The nanobody in this study covered a surface of helices and strands on a ribonuclease from the TACK group of archaea, where aromatic and aliphatic side chains lay among charged ones. All structures and binding outcomes described here were computed, and none was measured in an experiment.

Target sequence: MIIAGVDEAGRGAVIGPLVVACVSVRGKYIPKLVSLGVKDSKLLDYDLRFKLANDVRRYAYQIEYKVVDAKTVDKAVYKHKLNRLELTVMAELLNKVKYDIAVIDSPLRDCAKVVSFLSEKVEGRVLAFNYADRKFVTVACASIIAKTIRDGLVEALKEKFGDFGTGYPSDPKTIAFIREHGSEPIPIIRNSWLTVKRLFSVQKTLLDFTVDEKV

Starting nanobody: QVQLVESGGGLAQAGGSLRLSCAASGRISIALVTAWFRQPPGKEREFVAAGQQFATSTYYADSVKGRFTISRDNAKNTVYLQMNSLKPEDTAVYYCAAAVYVKPYRERRFDYWGQGTQVTVSS

Predicted structure:
């Protein structure tokens, strides 16, 4: 039996790419990955997570991932299709790997919508859960790969564009960078984000946050 | 800045094997995609093989499928090209190339290139 896990990194960032990863594992290697502590990886620094990602690569059957740049994310957000973009990428990755069962870290609260969408586009059994990386080893592996890749890409972007911090709205360095450069078409900033709209041109209040569950 | 250094080239006889290495220096942890290219005498540079950091999928030119194998040691930031069943047509300068920023569609530009290493395969 081969089990796939799917997760992403960077959905909430205002700077940098979205990375979606799929990791498939033969069932006999699940106990080994548990013993390596893949479900406890969220607190690791970059160097330790990178080493754990190498362990994942060693024991995984297949690993695929896709990098979605900020411009592509923006196009999807302007069309109210960010969730559809993520699910479409998840389906692309699942179609590149062998698996009997796939477990998805759902980008939606309504996991049945995720299962419905993916089941029409992929073969094999699909299960979806919120916070699946805490519950399922293969999703934890996908999380490690996605986050490790995204963190490396963020460091490369800082070499090119300057120190924008984590790229998340909660980071003062990120806000300062956007404020300094947001009048330019900088390709790594997600201009569709409320954080950016609040900083520059929106006259109405941005206090009305809207959660989109559409696919 | 990323620097790429190829090694392992040289002379081989037809049917023989060589293993090329591409060692990266500097901040290579950011080199997402690595590829091998080659330039035969009097011809344009052509694609040989590629792989992505941590990904299991690999890509090969039709002329080398089944004979060449790309592999990667992420801990050492080193990419290898195992060349088996060598043919005189494989004679070329072989280049390692890396891309740090990867666009999601058809435009894959390589930001860093090595100096090249000569591979010569005699009859």
């Amino acid at each position: 039996m081969i089990i796939a896990g799917v997760d992403e990194a960077g959905r909430g960032a205002v700077i940098g790419p979205l990375v979606v990863a799929c990791v498939s594992v033969r069932g006999k290697y699940i106990p080994k990955l548990v013993s390596l502590g893949v479900k406890d990886s969220k607190l690791l620094d970059y160097d330790l997570r990178f080493k754990l990602a190498n362990d994942v690569r060693r024991y995984a059957y297949q690993i695929e991932y896709k990098v979605v740049d900020a411009k592509t994310v923006d196009k999807a957000v302007y069309k109210h299709k960010l969730n559809r973009l993520e699910l479409t990428v998840m389906a692309e990755l699942l179609n590149k790997v062998k698996y009997d069962i796939a477990v998805i870290d759902s980008p939606l609260r309504d996991c049945a919508k995720v299962v419905s969408f993916l089941s029409e586009k992929v073969e094999g059994r699909v299960l979806a859960f919120n916070y699946a990386d805490r519950k399922f080893v293969t999703v934890a592996c996908a999380s490690i790969i996605a986050k490790t890749i995204r963190d490396g890409l963020v460091e490369a972007l800082k070499e090119k564009f300057g120190d924008f911090g984590t790229g998340y709205p909660s980071d003062p360095k990120t806000i300062a960078f956007i404020r300094e450069h947001g009048s330019e078409p900088i390709p790594i900033i997600r201009n569709s984000w409320l954080t950016v709209k609040r900083l520059f041109s929106v006259q109405k209040t941005l206090l009305d946050f809207t959660v989109d569950e559409k696919v | 800045q990323v620097q790429l250094v190829e090694s392992g080239g040289g002379l081989a006889q037809a049917g023989g094997s060589l293993r090329l290495s591409c060692a990266a220096s500097g901040r290579i942890s950011i080199a997402l995609v690595t590829a091998w290219f080659r330039q035969p005498p009097g011809k344009e540079r052509e694609f040989v093989a590629a792989g992505q950091q941590f990904a299991t999928s690999t890509y090969y030119a039709d002329s080398v499928k089944g004979r060449f194998t790309i592999s990667r040691d992420n801990a050492k930031n080193t990419v290898y090209l195992q060349m088996n069943s060598l043919k005189p047509e494989d004679t070329a300068v072989y280049y390692c190339a890396a891309a740090v920023y990867v666009k999601p569609y058809r435009e894959r530009r390589f930001d860093y290139w090595g100096q090249g290493t000569q591979v010569t395969v005699s009859s």

Residues were numbered sequentially along each chain, without an antibody scheme. At the outset, the binder's CDR2 loop lay against the target strand around Ile63 and Tyr65 and reached the neighbouring helices, while CDR1 met the helix bearing target Ile149, Ala156 and Glu159. Each trial mutated the binder and compared it with the parent sequence, the best design up to that point.

The first trial put leucine in place of Ile30, glutamate in place of Phe54 and glycine in place of Ala55. Predicted affinity fell sharply. Binder Phe54 had nestled among target Phe50, Ala53, Asn54, Ile145, Thr148 and Ile149, while Ile30 and Ala55 had rested on target Ala156 and Tyr65, respectively. The variant could not be placed reliably. Burying a carboxylate in largely nonpolar surroundings was a plausible cause, although the mutations were not separated.

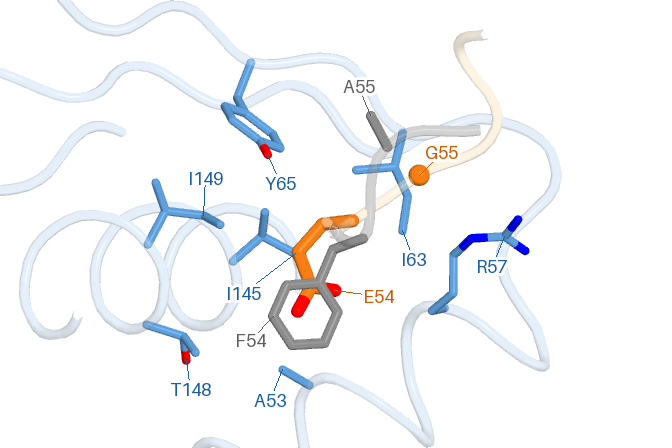
Glutamate in place of Phe54 and glycine in place of Ala55, overlaid on the parent pose near target Tyr65, Ile145 and Ile149, with old side chains gray, new ones orange and target residues blue. These views use one predicted model apiece and draw its polar contacts as dashes; only those that persist from model to model count as bonds in the text.

In the second trial, threonine in place of Ser29, leucine in place of Ala55 and serine in place of Pro104 appeared to compromise modelled binding severely, leaving no dependable pose. Binder Ser29 had lacked a steady partner, and Pro104 had only grazed target Asp69. Suspicion therefore fell on binder position 55, where a methyl group had fitted against target Tyr65 and leucine may have been too bulky.

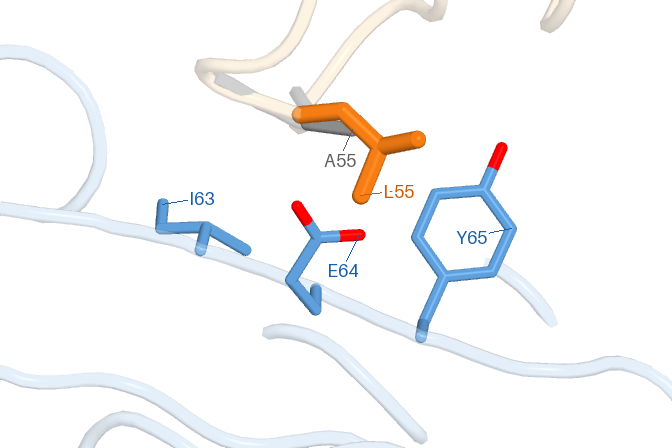
Leucine in place of Ala55, beside target Ile63, Glu64 and Tyr65.

The third trial evaluated histidine in place of Gln52. This binder was predicted to bind far more weakly than the parent sequence. The flexible glutamine had leaned on target Tyr65. A rigid imidazole may have fitted poorly in this sequence context, but no trustworthy complex emerged to show why.

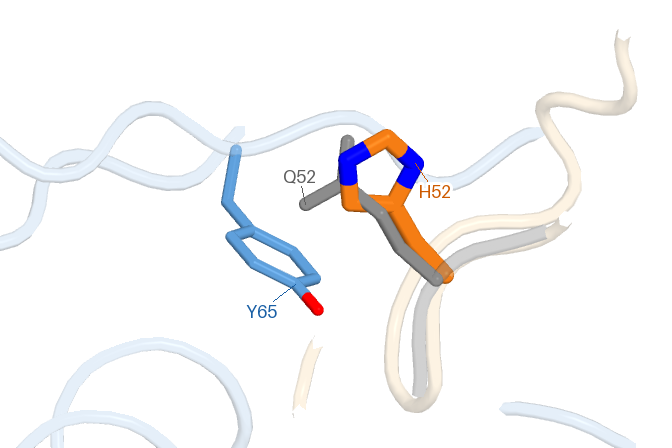
Histidine in place of Gln52, overlaid on the parent pose beside target Tyr65.

With isoleucine in place of Leu32, tyrosine in place of Gln53 and valine in place of Phe54, computed affinity dropped steeply in the fourth trial. All the replaced residues had touched target Ile149, and Gln53 had also formed a backbone hydrogen bond with target Tyr65. The variant's placement was uncertain. Valine preserved the nonpolar character of phenylalanine but probably could not fill the same space, and the other mutations may have added to the loss.

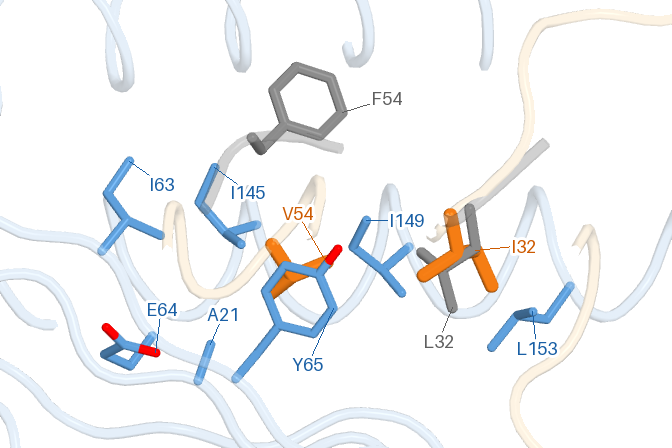
Valine in place of Phe54 and isoleucine in place of Leu32, overlaid on the parent pose near target Tyr65, Ile145, Ile149 and Leu153.

The fifth trial's variant, with asparagine in place of Arg27, tyrosine in place of Gln53 and valine in place of Thr56, was judged far worse in predicted binding and had no well-defined pose. Binder Arg27 had formed a salt bridge with target Glu159, and the Thr56 hydroxyl had hydrogen-bonded to the backbone of target Ile63. Asparagine lacked the charge and valine the hydroxyl, so either loss could have mattered, as could the added bulk of tyrosine.

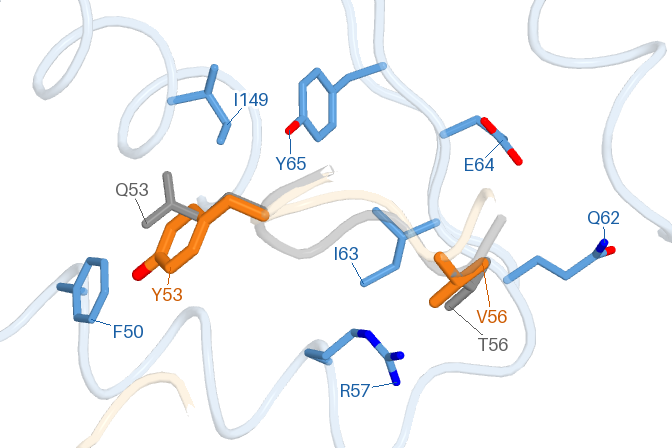
Valine in place of Thr56 and tyrosine in place of Gln53, overlaid on the parent pose near target Phe50, Arg57, Ile63 and Tyr65.

In the sixth trial, with aspartate in place of Ser57, expected affinity decreased greatly relative to the parent sequence. The serine had hydrogen-bonded to target Glu64. Although the variant could not be positioned with confidence, aspartate would presumably have exchanged that bond for repulsion between carboxylates.

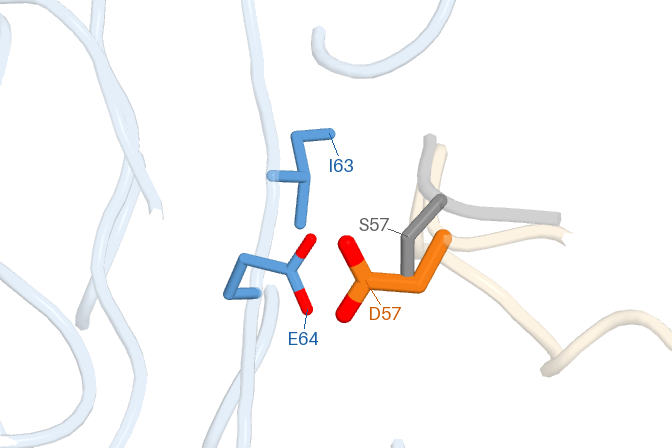
Aspartate in place of Ser57, overlaid on the parent pose beside target Ile63 and Glu64.

Leucine in place of Thr56, the seventh trial, appeared to weaken modelled binding drastically. The threonine had lain against target Arg57, Gln62 and Ile63, bonding to the Ile63 backbone through both its main chain and its hydroxyl. No reliable pose remained. Leucine, larger and without a hydroxyl, probably disturbed this close pairing with the strand.

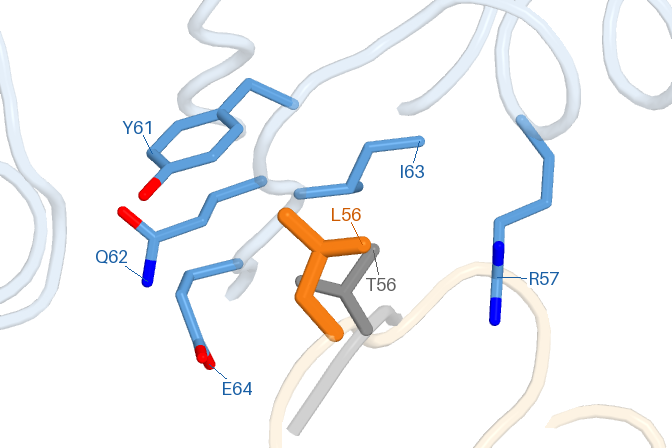
Leucine in place of Thr56, overlaid on the parent pose near target Arg57, Gln62 and Ile63.

The eighth trial tested serine in place of Ile30, threonine in place of Gln53 and serine in place of Ala55. This binder was expected to bind much more weakly, so the starting design remained the parent sequence. The original residues had rested on target Ala156, Ile149 and Tyr65, respectively. Small hydroxyl-bearing side chains may have covered those surfaces poorly, but the modelled complex was too uncertain to tell.

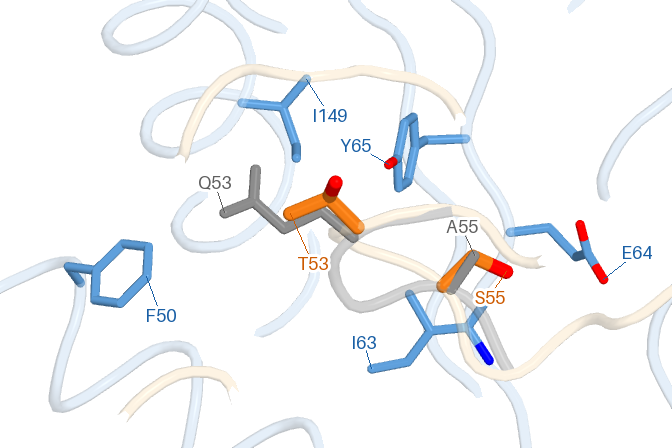
Serine in place of Ala55 and threonine in place of Gln53, overlaid on the parent pose near target Phe50, Tyr65 and Ile149.

As a result of arginine in place of Ser29, tyrosine in place of Ile30 and histidine in place of Gln52, predicted affinity increased in the ninth trial, and this variant became the parent sequence. Where isoleucine had touched only target Ala156, tyrosine also spread across target Gly152, Glu155 and Glu159. Binder Arg29 had no steady partner. Binder His52 lay against target Tyr65 and hydrogen-bonded to it, while His52, Gln53 and Ala55 all gained backbone hydrogen bonds to target Arg57. In exchange, binder Gln53 lost its bond to target Tyr65, and binder Thr56 its packing against target Arg57. Because the same histidine had been damaging alone, its effect seemed to depend on the accompanying CDR1 mutations.

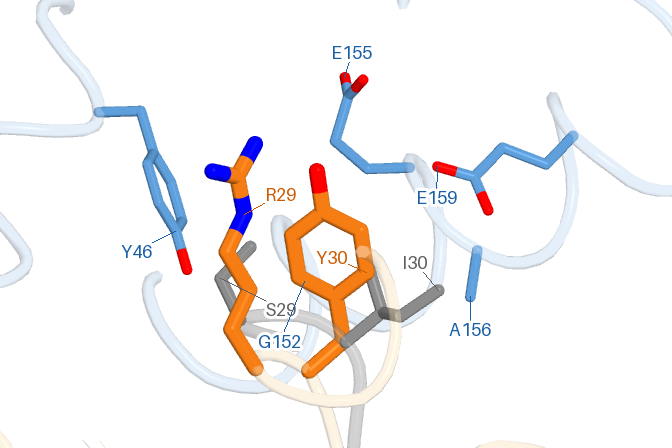
Tyrosine in place of Ile30 and arginine in place of Ser29, with target Tyr46, Gly152, Glu155, Ala156 and Glu159.

The tenth trial combined isoleucine in place of Tyr30, proline in place of Val33 and arginine in place of Phe54. Its computed binding was judged far worse than that of the new parent sequence, and no credible pose was found. Arginine brought a charge to the site lined by target Phe50, Ile145 and Ile149, a likely liability. Losing the tyrosine's broad contact may also have counted, as may constraining the backbone at binder Val33, which had merely brushed target Tyr65.

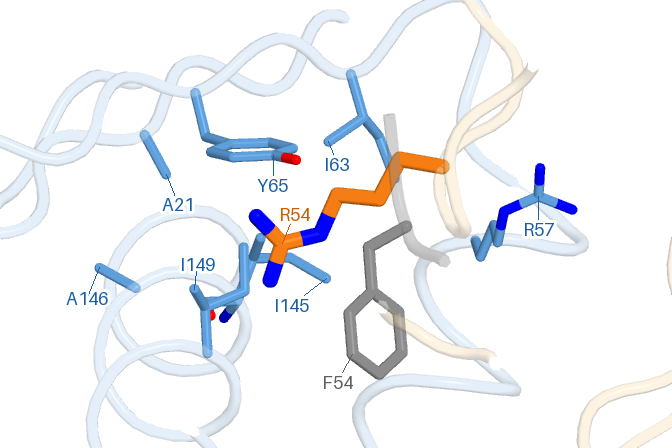
Arginine in place of Phe54, overlaid on the parent pose near target Arg57, Tyr65, Ile145 and Ile149.

In the eleventh trial, with valine in place of Phe54, leucine in place of Val100 and tryptophan in place of Tyr101, predicted affinity fell far below that of the parent sequence. Binder Val100 had touched target Ala156, whereas Tyr101 had made no consistent contact. The variant's orientation was unresolved. Loss of the phenyl ring again offered an explanation, though crowding by the larger CDR3 residues could not be excluded.

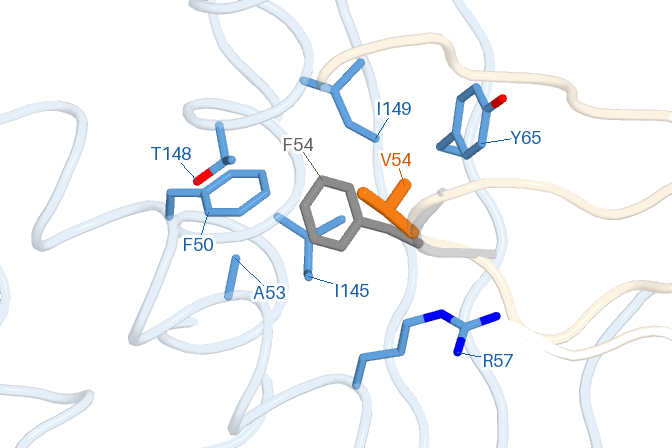
Valine in place of Phe54, overlaid on the parent pose among target Phe50, Ala53, Ile145, Thr148 and Ile149.

Threonine in place of Ile28, isoleucine in place of Tyr30 and glutamate in place of Lys103 appeared to boost modelled binding in the twelfth trial, and all were carried forward. Binder positions 28 and 103 had no steady target contact before or after, and the footprint of position 30 shrank to target Ala156. Binder Arg27, however, gained a salt bridge with target Glu155. That may have helped, but the mutated residues' own contacts did not explain the gain.

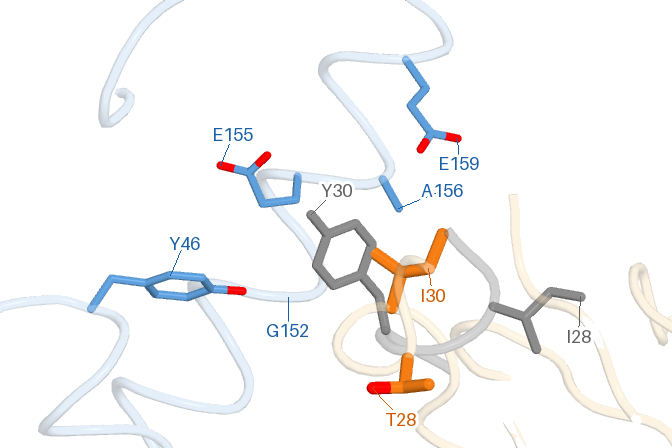
Isoleucine in place of Tyr30 and threonine in place of Ile28, with target Tyr46, Glu155, Ala156 and Glu159.

The thirteenth trial evaluated proline in place of Val100. This binder was predicted to bind more strongly than the parent sequence and replaced it. Proline sat against target Ala156 as valine had. Elsewhere, binder Leu32 regained contact with target Ile149 and binder Tyr112 formed a hydrogen bond to target Glu159, while binder Asn74 lost its packing against target Asn54. By restricting the backbone, proline may have held CDR3 in a shape better matched to the helix.

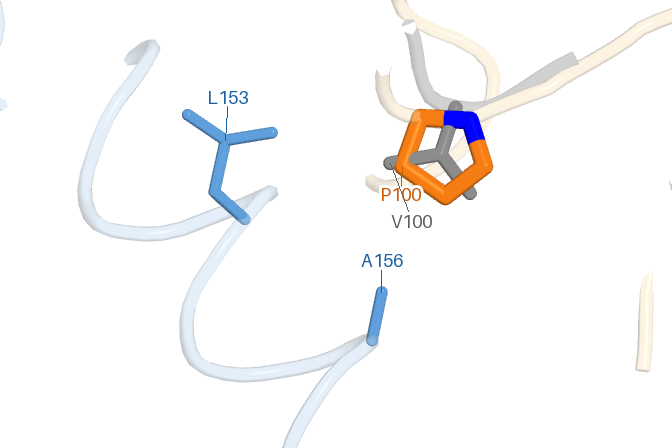
Proline in place of Val100, beside target Leu153 and Ala156.

With glycine in place of Arg27, aspartate in place of His52 and isoleucine in place of Gln53, computed affinity decreased sharply in the fourteenth trial. The new CDR2 residues kept their predecessors' contacts with target Phe50, Arg57 and Tyr65. Glycine, by contrast, gave up the salt bridges to target Glu155 and Glu159 and scarcely reached the latter. Binder Arg29, Ile30 and Pro100 also lost packing against target Asp47, Glu155 and Ala156, respectively. The pattern pointed toward removal of Arg27, although no variant isolated it.

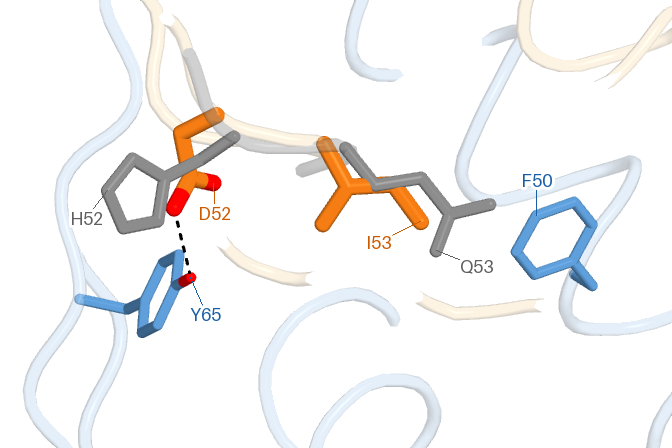
Aspartate in place of His52 and isoleucine in place of Gln53, with target Phe50 and Tyr65.

The fifteenth trial's variant, with isoleucine in place of Arg29, was judged far worse in predicted binding. Though unpartnered when introduced, the arginine in this parent sequence lay along target Tyr46, Asp47 and Phe50 and formed a salt bridge with Asp47. Isoleucine made no lasting contact, and the pose shifted. Binder Leu32 and Phe54 lost contact with target Ile149 and Asn54, respectively, and binder His52 lost its backbone bond to target Arg57. The long, charged side chain had apparently helped to orient the whole nanobody.

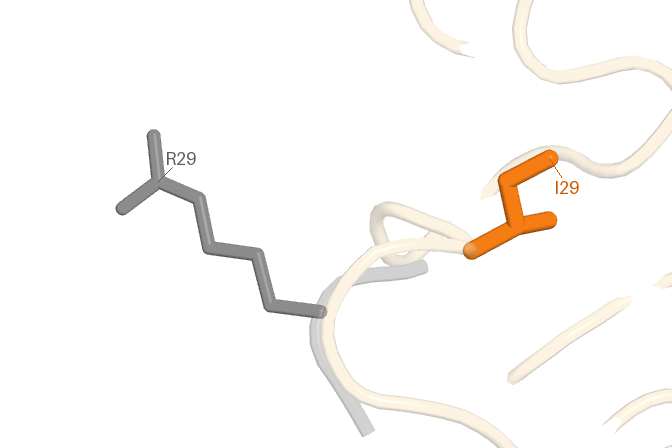
Isoleucine in place of Arg29, with the parent binder laid onto the variant's pose.

The best design overall came from the thirteenth trial, and its predicted binding ranked far above that of the start. It carried threonine in place of Ile28, arginine in place of Ser29, histidine in place of Gln52, proline in place of Val100 and glutamate in place of Lys103, and its interface was modelled with confidence.

Final nanobody: QVQLVESGGGLAQAGGSLRLSCAASGRTRIALVTAWFRQPPGKEREFVAAGHQFATSTYYADSVKGRFTISRDNAKNTVYLQMNSLKPEDTAVYYCAAAPYVEPYRERRFDYWGQGTQVTVSS

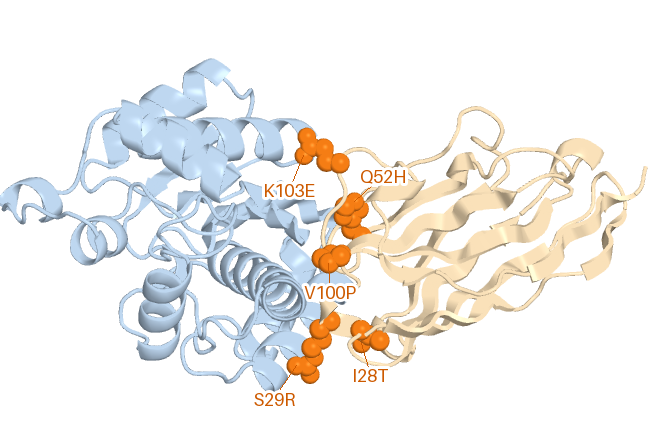
The whole final complex, with the target pale blue, the binder pale orange and side chains that differ from the start as orange spheres.

The predictions favored a closely fitted CDR2. Binder Phe54 occupied the site formed by target Phe50, Ile145 and Ile149, the small Ala55 met target Tyr65, and the hydroxyls of Thr56 and Ser57 bonded to the target's Ile63 backbone and Glu64. Binder His52 suited target Tyr65 only in the company of other mutations. In CDR1, the predictions favored arginines facing acidic groups, binder Arg27 opposite target Glu155 and Glu159 and binder Arg29 opposite target Asp47. The binder's nonpolar Ile30 and Leu32, joined by Pro100 from CDR3, covered the target helix from Ile149 to Ala156. The clearest things to avoid in the binder were leucine at 56, aspartate at 57 and isoleucine at 29. Charged or smaller residues at 54, replacement of Ala55 or Gln53, and removal of Arg27 were also disfavored, although these were tested only alongside other mutations.